# Tuning a nanobody against a TusA family sulfurtransferase

The target is a sulfurtransferase TusA family protein from Haematospirillum, possibly one domain of it.

Target sequence: MNVYKKDHFIDIAGEVCPFTFVKIKILLDKVERGSTVRVRLSGADSIKNVPASVRSEGHLILSCHPENIGDPYGPHILTIEKQ

Starting nanobody, numbered sequentially along the chain: DVQLQASGGGSVQAGGSLRLSCVASQNISNFLLLGWYRQVPGSQRERVALITQVEISYAGSVEGRFTISRDNAKNSIYLQMNNLKPEDSAVYYCRALISPTYWGQGTQVTVSS

Predicted starting complex, target first:
């Protein structure tokens, strides 16, 4: 078993639409099917819209939760499986 | 490593029901994804029903007829399949993802008219 995972990470918490999804889409197009991609994002619009856009492109949303449980309005970590 | 044991397949007439079970060798509470896929010979495995940490999703062809569920105390997931059609005939595989992904051995479902 390959314990080395194809984990990818991108931090877009400082970005605004449409650049948030564009950067995520570029990364998703580069990684292999089955890869896990984690995205750090913030702002109510991004937290709502980025998962929806990723889902509409056909990828799986595995989890999305605050990076810090004590800061429910802060940055979130979105976990995606490339399809 | 996680071992997954699938069961509950069989033969049934169209319109009938089956309940598939999948037992994991370890606690499933924190898995990123649990679910069922199916495969007919000559085709790729296709998604049937998934539980992720954010949602339950179904393939459009089974929505309203199939229900996925889990029982963490028994380390198990289930697929209740109602109103079965011949096109549901396939080998059904359970899947668990913690990193890496693990698959069950498959259970055959055959639906005859």
């Amino acid at each position: 078993m390959n314990v080395y995972k194809k984990d990818h990470f991108i931090d877009i918490a400082g970005e605004v639409c449409p650049f948030t999804f564009v950067k995520i889409k570029i990364l998703l197009d580069k990684v292999e099917r089955g890869s896990t991609v984690r995205v750090r994002l913030s702002g109510a619009d991004s937290i709502k819209n980025v998962p929806a856009s990723v889902r509409s492109e056909g990828h799986l949303i595995l989890s999305c939760h605050p990076e810090n449980i004590g800061d429910p309005y802060g940055p979130h970590i979105l976990t995606i499986e490339k399809q | 490593d996680v071992q997954l044991q699938a069961s509950g397949g069989g033969s049934v007439q169209a319109g009938g029901s089956l309940r598939l079970s999948c037992v994991a060798s370890q606690n499933i509470s924190n898995f990123l994804l649990l679910g069922w896929y199916r495969q007919v010979p000559g085709s790729q495995r296709e998604r049937v029903a998934l539980i992720t940490q954010v949602e339950i999703s179904y393939a459009g062809s089974v929505e309203g007829r199939f229900t996925i569920s889990r029982d963490n105390a028994k380390n198990s997931i289930y697929l209740q399949m109602n109103n079965l059609k011949p096109e549901d005939s396939a080998v059904y595989y359970c899947r668990a993802l913690i990193s890496p992904t693990y698959w069950g051995q498959g259970t055959q479902v055959t639906v005859s008219s």

Every structure and every shift in binding described here is a computed prediction, not a measurement.

1. The binder's Glu55, in CDR2, forms a salt bridge with the target's Arg55. Does Glu55Thr favour binding or disfavour it? It is predicted to disfavour it, and no reliable bound arrangement emerges. Threonine is short and uncharged, so it probably gives up the salt bridge without offering anything in return. The starting design stays.

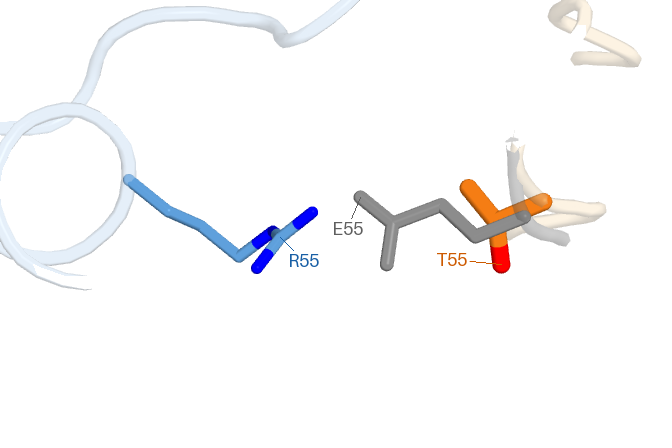
Glu55Thr beside the target's Arg55, with the old side chain gray, the new one orange and target residues blue. Dashes in these pictures mark polar contacts in a single prediction; the description keeps to bonds found in a majority of the models.

2. Arg95, in the binder's CDR3, makes a salt bridge with the target's Glu81. Suppose Arg95Val were present. Would the nanobody become a poorer binder? Yes, a much poorer one by prediction, with no clear placement on the target. Valine has neither the reach nor the charge to meet Glu81, which suggests that this pair anchors the loop.

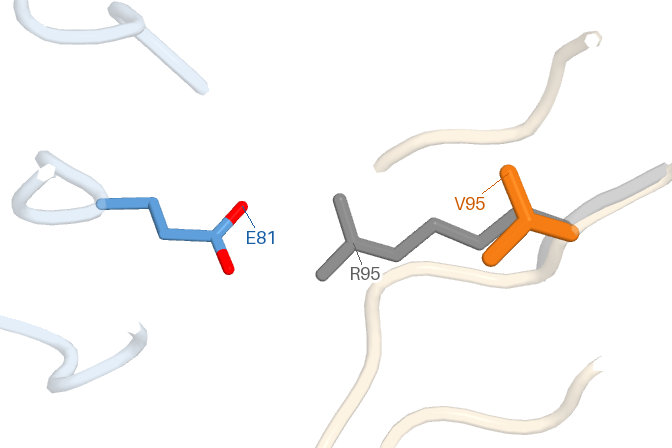
Arg95Val, overlaid on the earlier pose, with the target's Glu81.

3. The binder's Val54, in CDR2, rests against Ile61 and Ser63 on a strand of the target. What does Val54Arg do to affinity? It lowers the predicted affinity sharply, and the docking becomes uncertain. A compact nonpolar side chain seems to suit this spot better than a long, charged one.

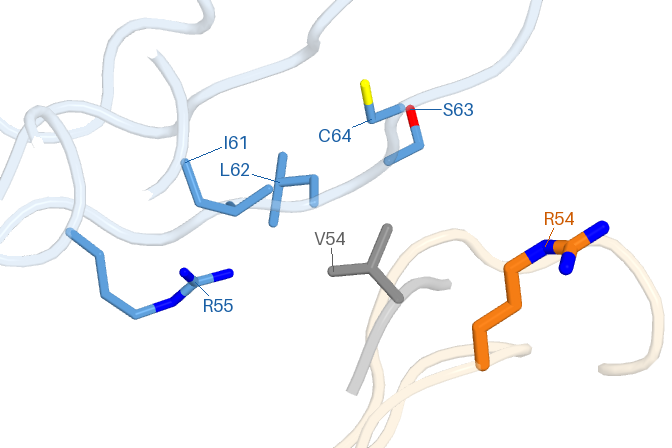
Val54Arg, overlaid on the earlier pose, with the target's Arg55 and Ile61 to Cys64.

4. The binder's Glu55 still pairs with the target's Arg55. Does Glu55Tyr help binding or hinder it? The prediction is that it helps. Tyrosine lies against the target's Arg55 and Ile61 and hydrogen-bonds to the Ile61 backbone. Arginine offers a broad, flat surface as well as a charge, so ring packing plus a hydrogen bond plausibly outweighs the lost salt bridge. Tyr55 joins the best design so far.

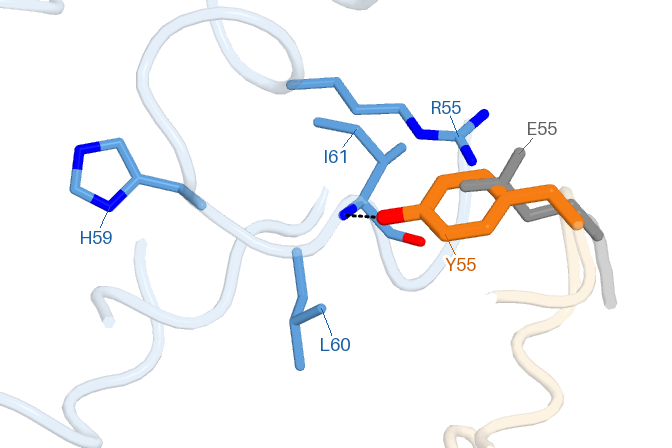
Glu55Tyr among the target's Arg55, His59, Leu60 and Ile61.

5. Thr52, in the binder's CDR2, hydrogen-bonds to the backbone of the target's Ile61 and touches Ile61 and Leu62. Suppose it carried the change Thr52Val. Would the nanobody bind less well? Yes, it is expected to bind far less well, and no trustworthy pose is found. Valine has nearly threonine's shape but a methyl in place of the hydroxyl, so the likely loss is the hydrogen bond.

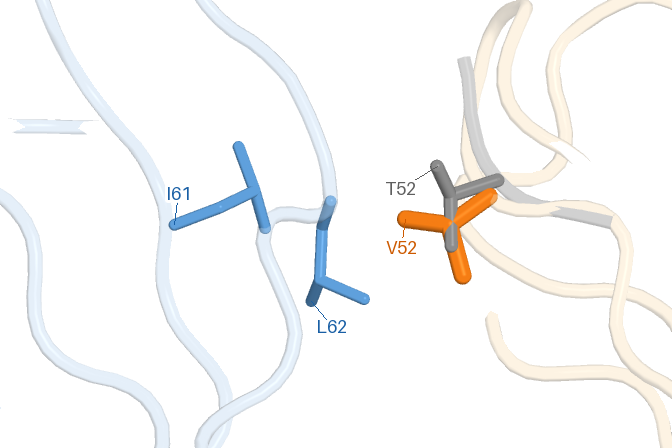
Thr52Val, overlaid on the earlier pose, with the target's Ile61 and Leu62.

6. The binder's Leu50, in CDR2, packs against the target's Leu60. What does Leu50Trp do to affinity? Computed affinity falls steeply, and the complex has no convincing arrangement. Both side chains are hydrophobic, but tryptophan's rigid double ring may be too large for the space.

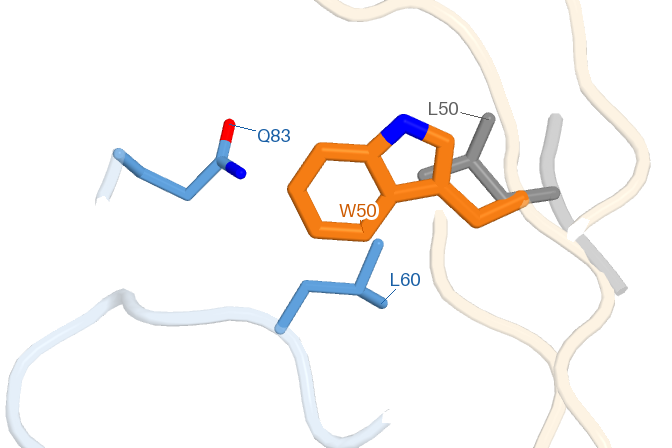
Leu50Trp with the target's Leu60 and Gln83.

7. Gln53, in the binder's CDR2, makes a backbone-to-backbone hydrogen bond with the target's Leu62 and leans on Ser63. Does Gln53Trp favour binding or disfavour it? It disfavours it in the model, leaving the binder's position in doubt. Tryptophan could in principle make the same backbone bond, so the trouble may be how its side chain fits beside the target's strand.

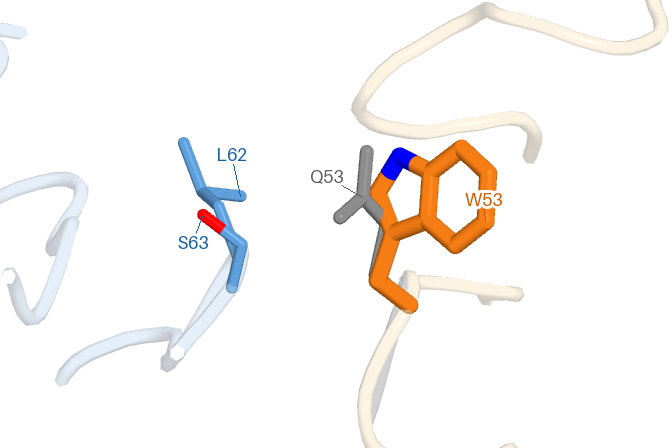
Gln53Trp with the target's Leu62 and Ser63.

8. The binder's Tyr55 covers the target's Arg55 and Ile61 and bonds to the Ile61 backbone. With Tyr55Lys in place, would this be a poorer binder? Yes, a far poorer one is predicted, with no dependable pose. Lysine removes the ring and brings a positive charge near the target's arginine, and both probably cost something.

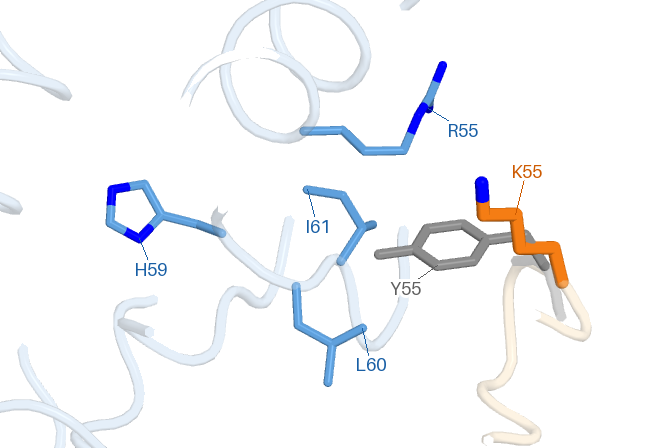
Tyr55Lys among the target's Arg55, His59, Leu60 and Ile61.

9. The binder's Gln53 still lies along the target's Leu62 and Ser63. What does Gln53Asn do to affinity? It greatly lowers the predicted affinity, and the binder finds no settled position. Asparagine keeps the amide but is one carbon shorter. Taken with round 7, this suggests that glutamine's length and flexibility matter, and that an amide alone is not enough.

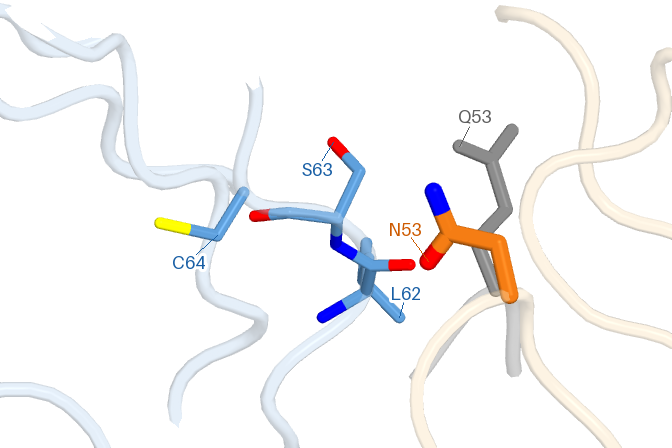
Gln53Asn, overlaid on the earlier pose, with the target's Leu62, Ser63 and Cys64.

10. The binder's Val54 sits against the target's Ile61 and Ser63. Does Val54Asn work for binding or against it? Strongly against it, the prediction says, and the bound arrangement is unclear. Asparagine is much smaller than the arginine of round 3, so bulk cannot explain both results. Each replaces a branched, nonpolar side chain with a polar one, probably a poor partner for Ile61.

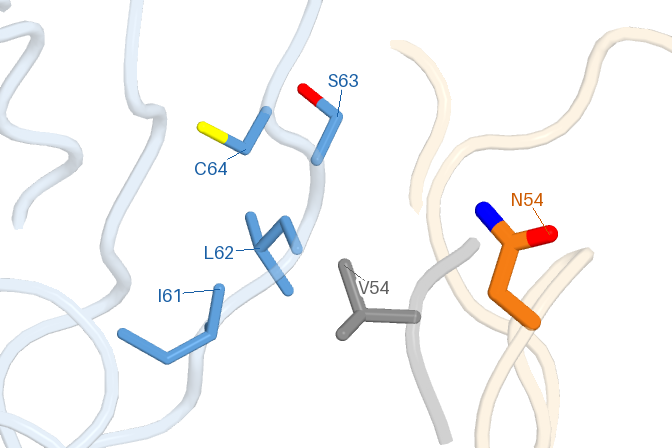
Val54Asn, overlaid on the earlier pose, with the target's Ile61 to Cys64.

11. Ile98, in the binder's CDR3, has no consistent contact with the target. Suppose Ile98Arg were present. Would the nanobody become a poorer binder? No, it is predicted to be a far better one. Arg98 makes no lasting contact either, though the neighbouring Leu97 regains the packing against the target's Leu62 seen in the starting design. The loop may sit differently, but the contacts do not explain so large a gain. Arg98 is carried forward alongside Tyr55.

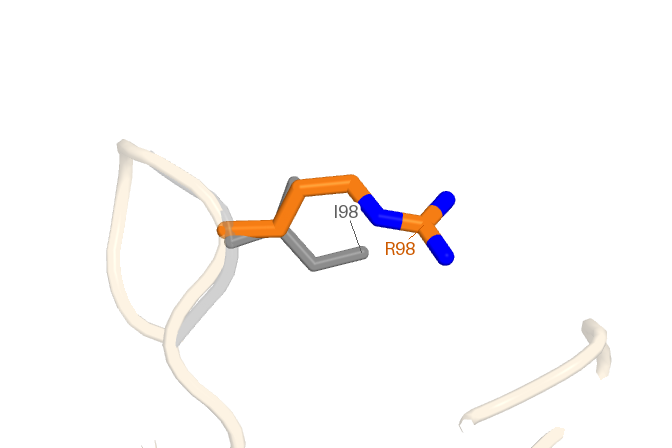
Ile98Arg, with no target residue near enough to be drawn.

12. Leu33, in the binder's CDR1, packs against the target's Leu62. What does Leu33Val do to affinity? Modelled affinity drops a long way, and no firm pose results. Valine is still hydrophobic but shorter, and may fail to reach Leu62.

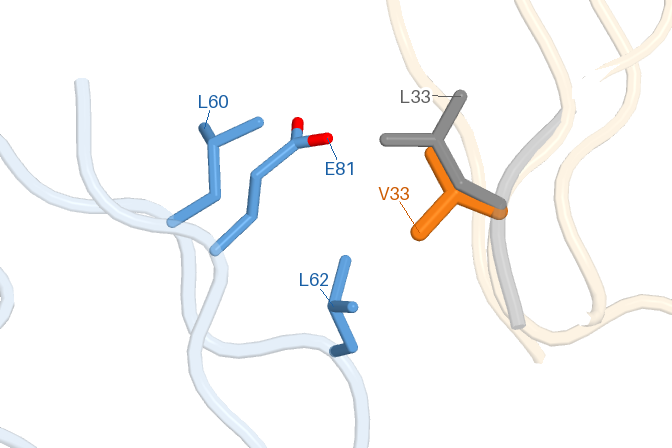
Leu33Val, overlaid on the earlier pose, with the target's Leu60, Leu62 and Glu81.

13. The binder's Tyr55 both packs against the target's Arg55 and Ile61 and hydrogen-bonds to the Ile61 backbone. Does Tyr55Phe favour binding or disfavour it? It is computed to disfavour it heavily. Phenylalanine keeps both packing contacts but loses the hydrogen bond. The two residues differ only by a hydroxyl, so that group appears to supply much of tyrosine's value.

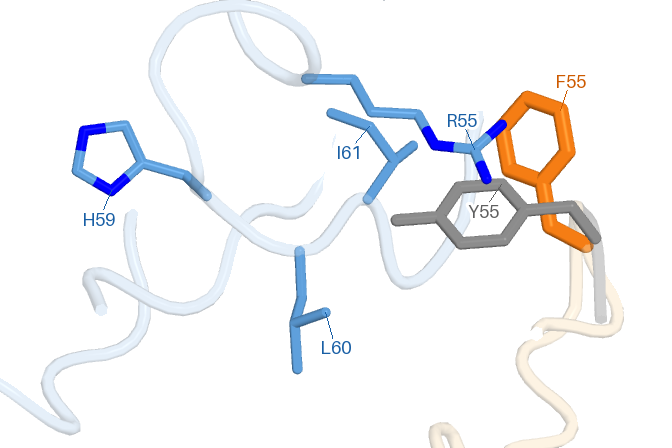
Tyr55Phe among the target's Arg55, His59, Leu60 and Ile61.

14. Leu97, in the binder's CDR3, rests on the target's Leu62. Suppose the change were Leu97Lys. Would the nanobody bind more poorly? No, it is expected to bind better. Lysine still packs against Leu62, and it adds a hydrogen bond to the target's Thr36 and a salt bridge with Glu81. Its hydrocarbon stem probably does leucine's job while its charged tip reaches polar partners. Lys97 joins Tyr55 and Arg98 in the best design so far.

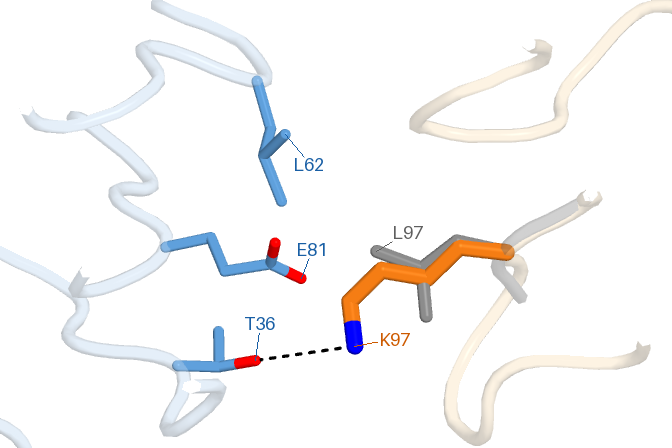
Leu97Lys with the target's Thr36, Leu62 and Glu81.

15. The binder's Tyr55 still meets the target's Arg55 and Ile61. What does Tyr55Ala do to affinity? It cuts the predicted affinity severely. Alanine keeps no regular contact with the target, and the binder's Thr52 also stops packing against Ile61. Tyrosine may therefore steady the surrounding loop as well as making its own contacts.

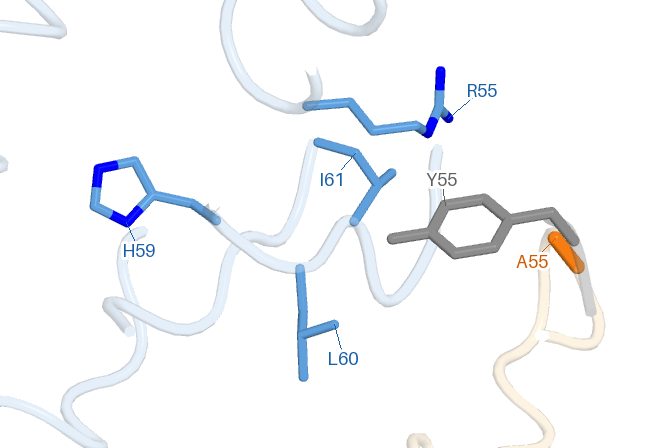
Tyr55Ala among the target's Arg55, His59, Leu60 and Ile61.

16. The binder's Leu50 lies against the target's Leu60. Does Leu50Val favour binding or disfavour it? Neither, it seems, as predicted binding is about the same. Valine only grazes Leu60, but the binder's framework residue Arg47 now packs there and may make up the difference. This site apparently tolerates a smaller side chain more readily than the bulky one of round 6. Leu50 stays.

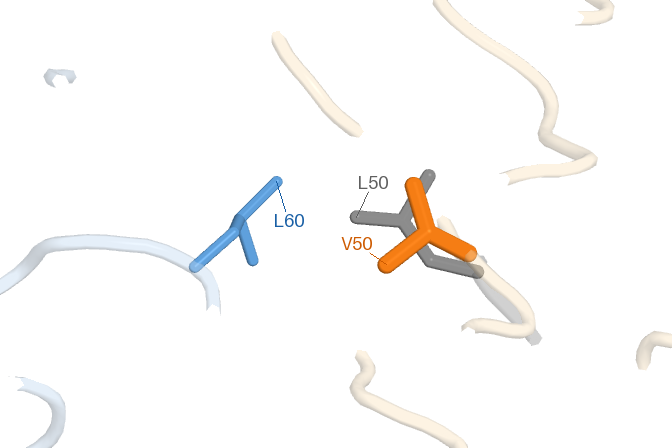
Leu50Val with the target's Leu60.

The best design overall carries Glu55Tyr, Leu97Lys and Ile98Arg. It is predicted to bind far better than the starting nanobody, and its interface is modelled with confidence.

Final sequence: DVQLQASGGGSVQAGGSLRLSCVASQNISNFLLLGWYRQVPGSQRERVALITQVYISYAGSVEGRFTISRDNAKNSIYLQMNNLKPEDSAVYYCRAKRSPTYWGQGTQVTVSS

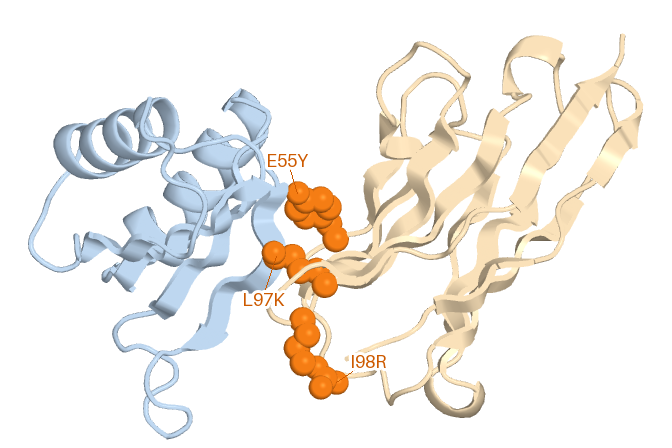
The whole final complex, with the target pale blue, the binder pale orange and the side chains that differ from the start as orange spheres.

What does this target want from a binder? The predictions favour a close fit along its strand from Leu60 to His65. The target's Leu62 is the hydrophobic centre, met by the binder's Leu32, Leu33, Thr52 and Lys97. Binder position 33 prefers leucine to the shorter valine, position 54 prefers valine to the polar residues tried, and position 50 accepts leucine or valine against the target's Leu60.

They also favour hydrogen bonds to that strand's backbone. The binder needs the hydroxyls of Thr52 and Tyr55, apparently to meet the target's Ile61, and the tyrosine ring also covers the target's Arg55. Glutamine suits binder position 53, where it pairs with the backbone of the target's Leu62 and, in the final model, hydrogen-bonds to His65. The binder's Arg47 adds a hydrogen bond to the target's Gln83, though it was never varied.

In CDR3, the predictions favour long, positive side chains: Arg95 and Lys97 to meet the target's Glu81, and Arg98 for reasons the contacts leave open. They weigh against removing either hydroxyl, shortening the binder's Leu33, Gln53 or Arg95, placing tryptophan at position 50 or 53, and setting a lysine at position 55 beside the target's arginine.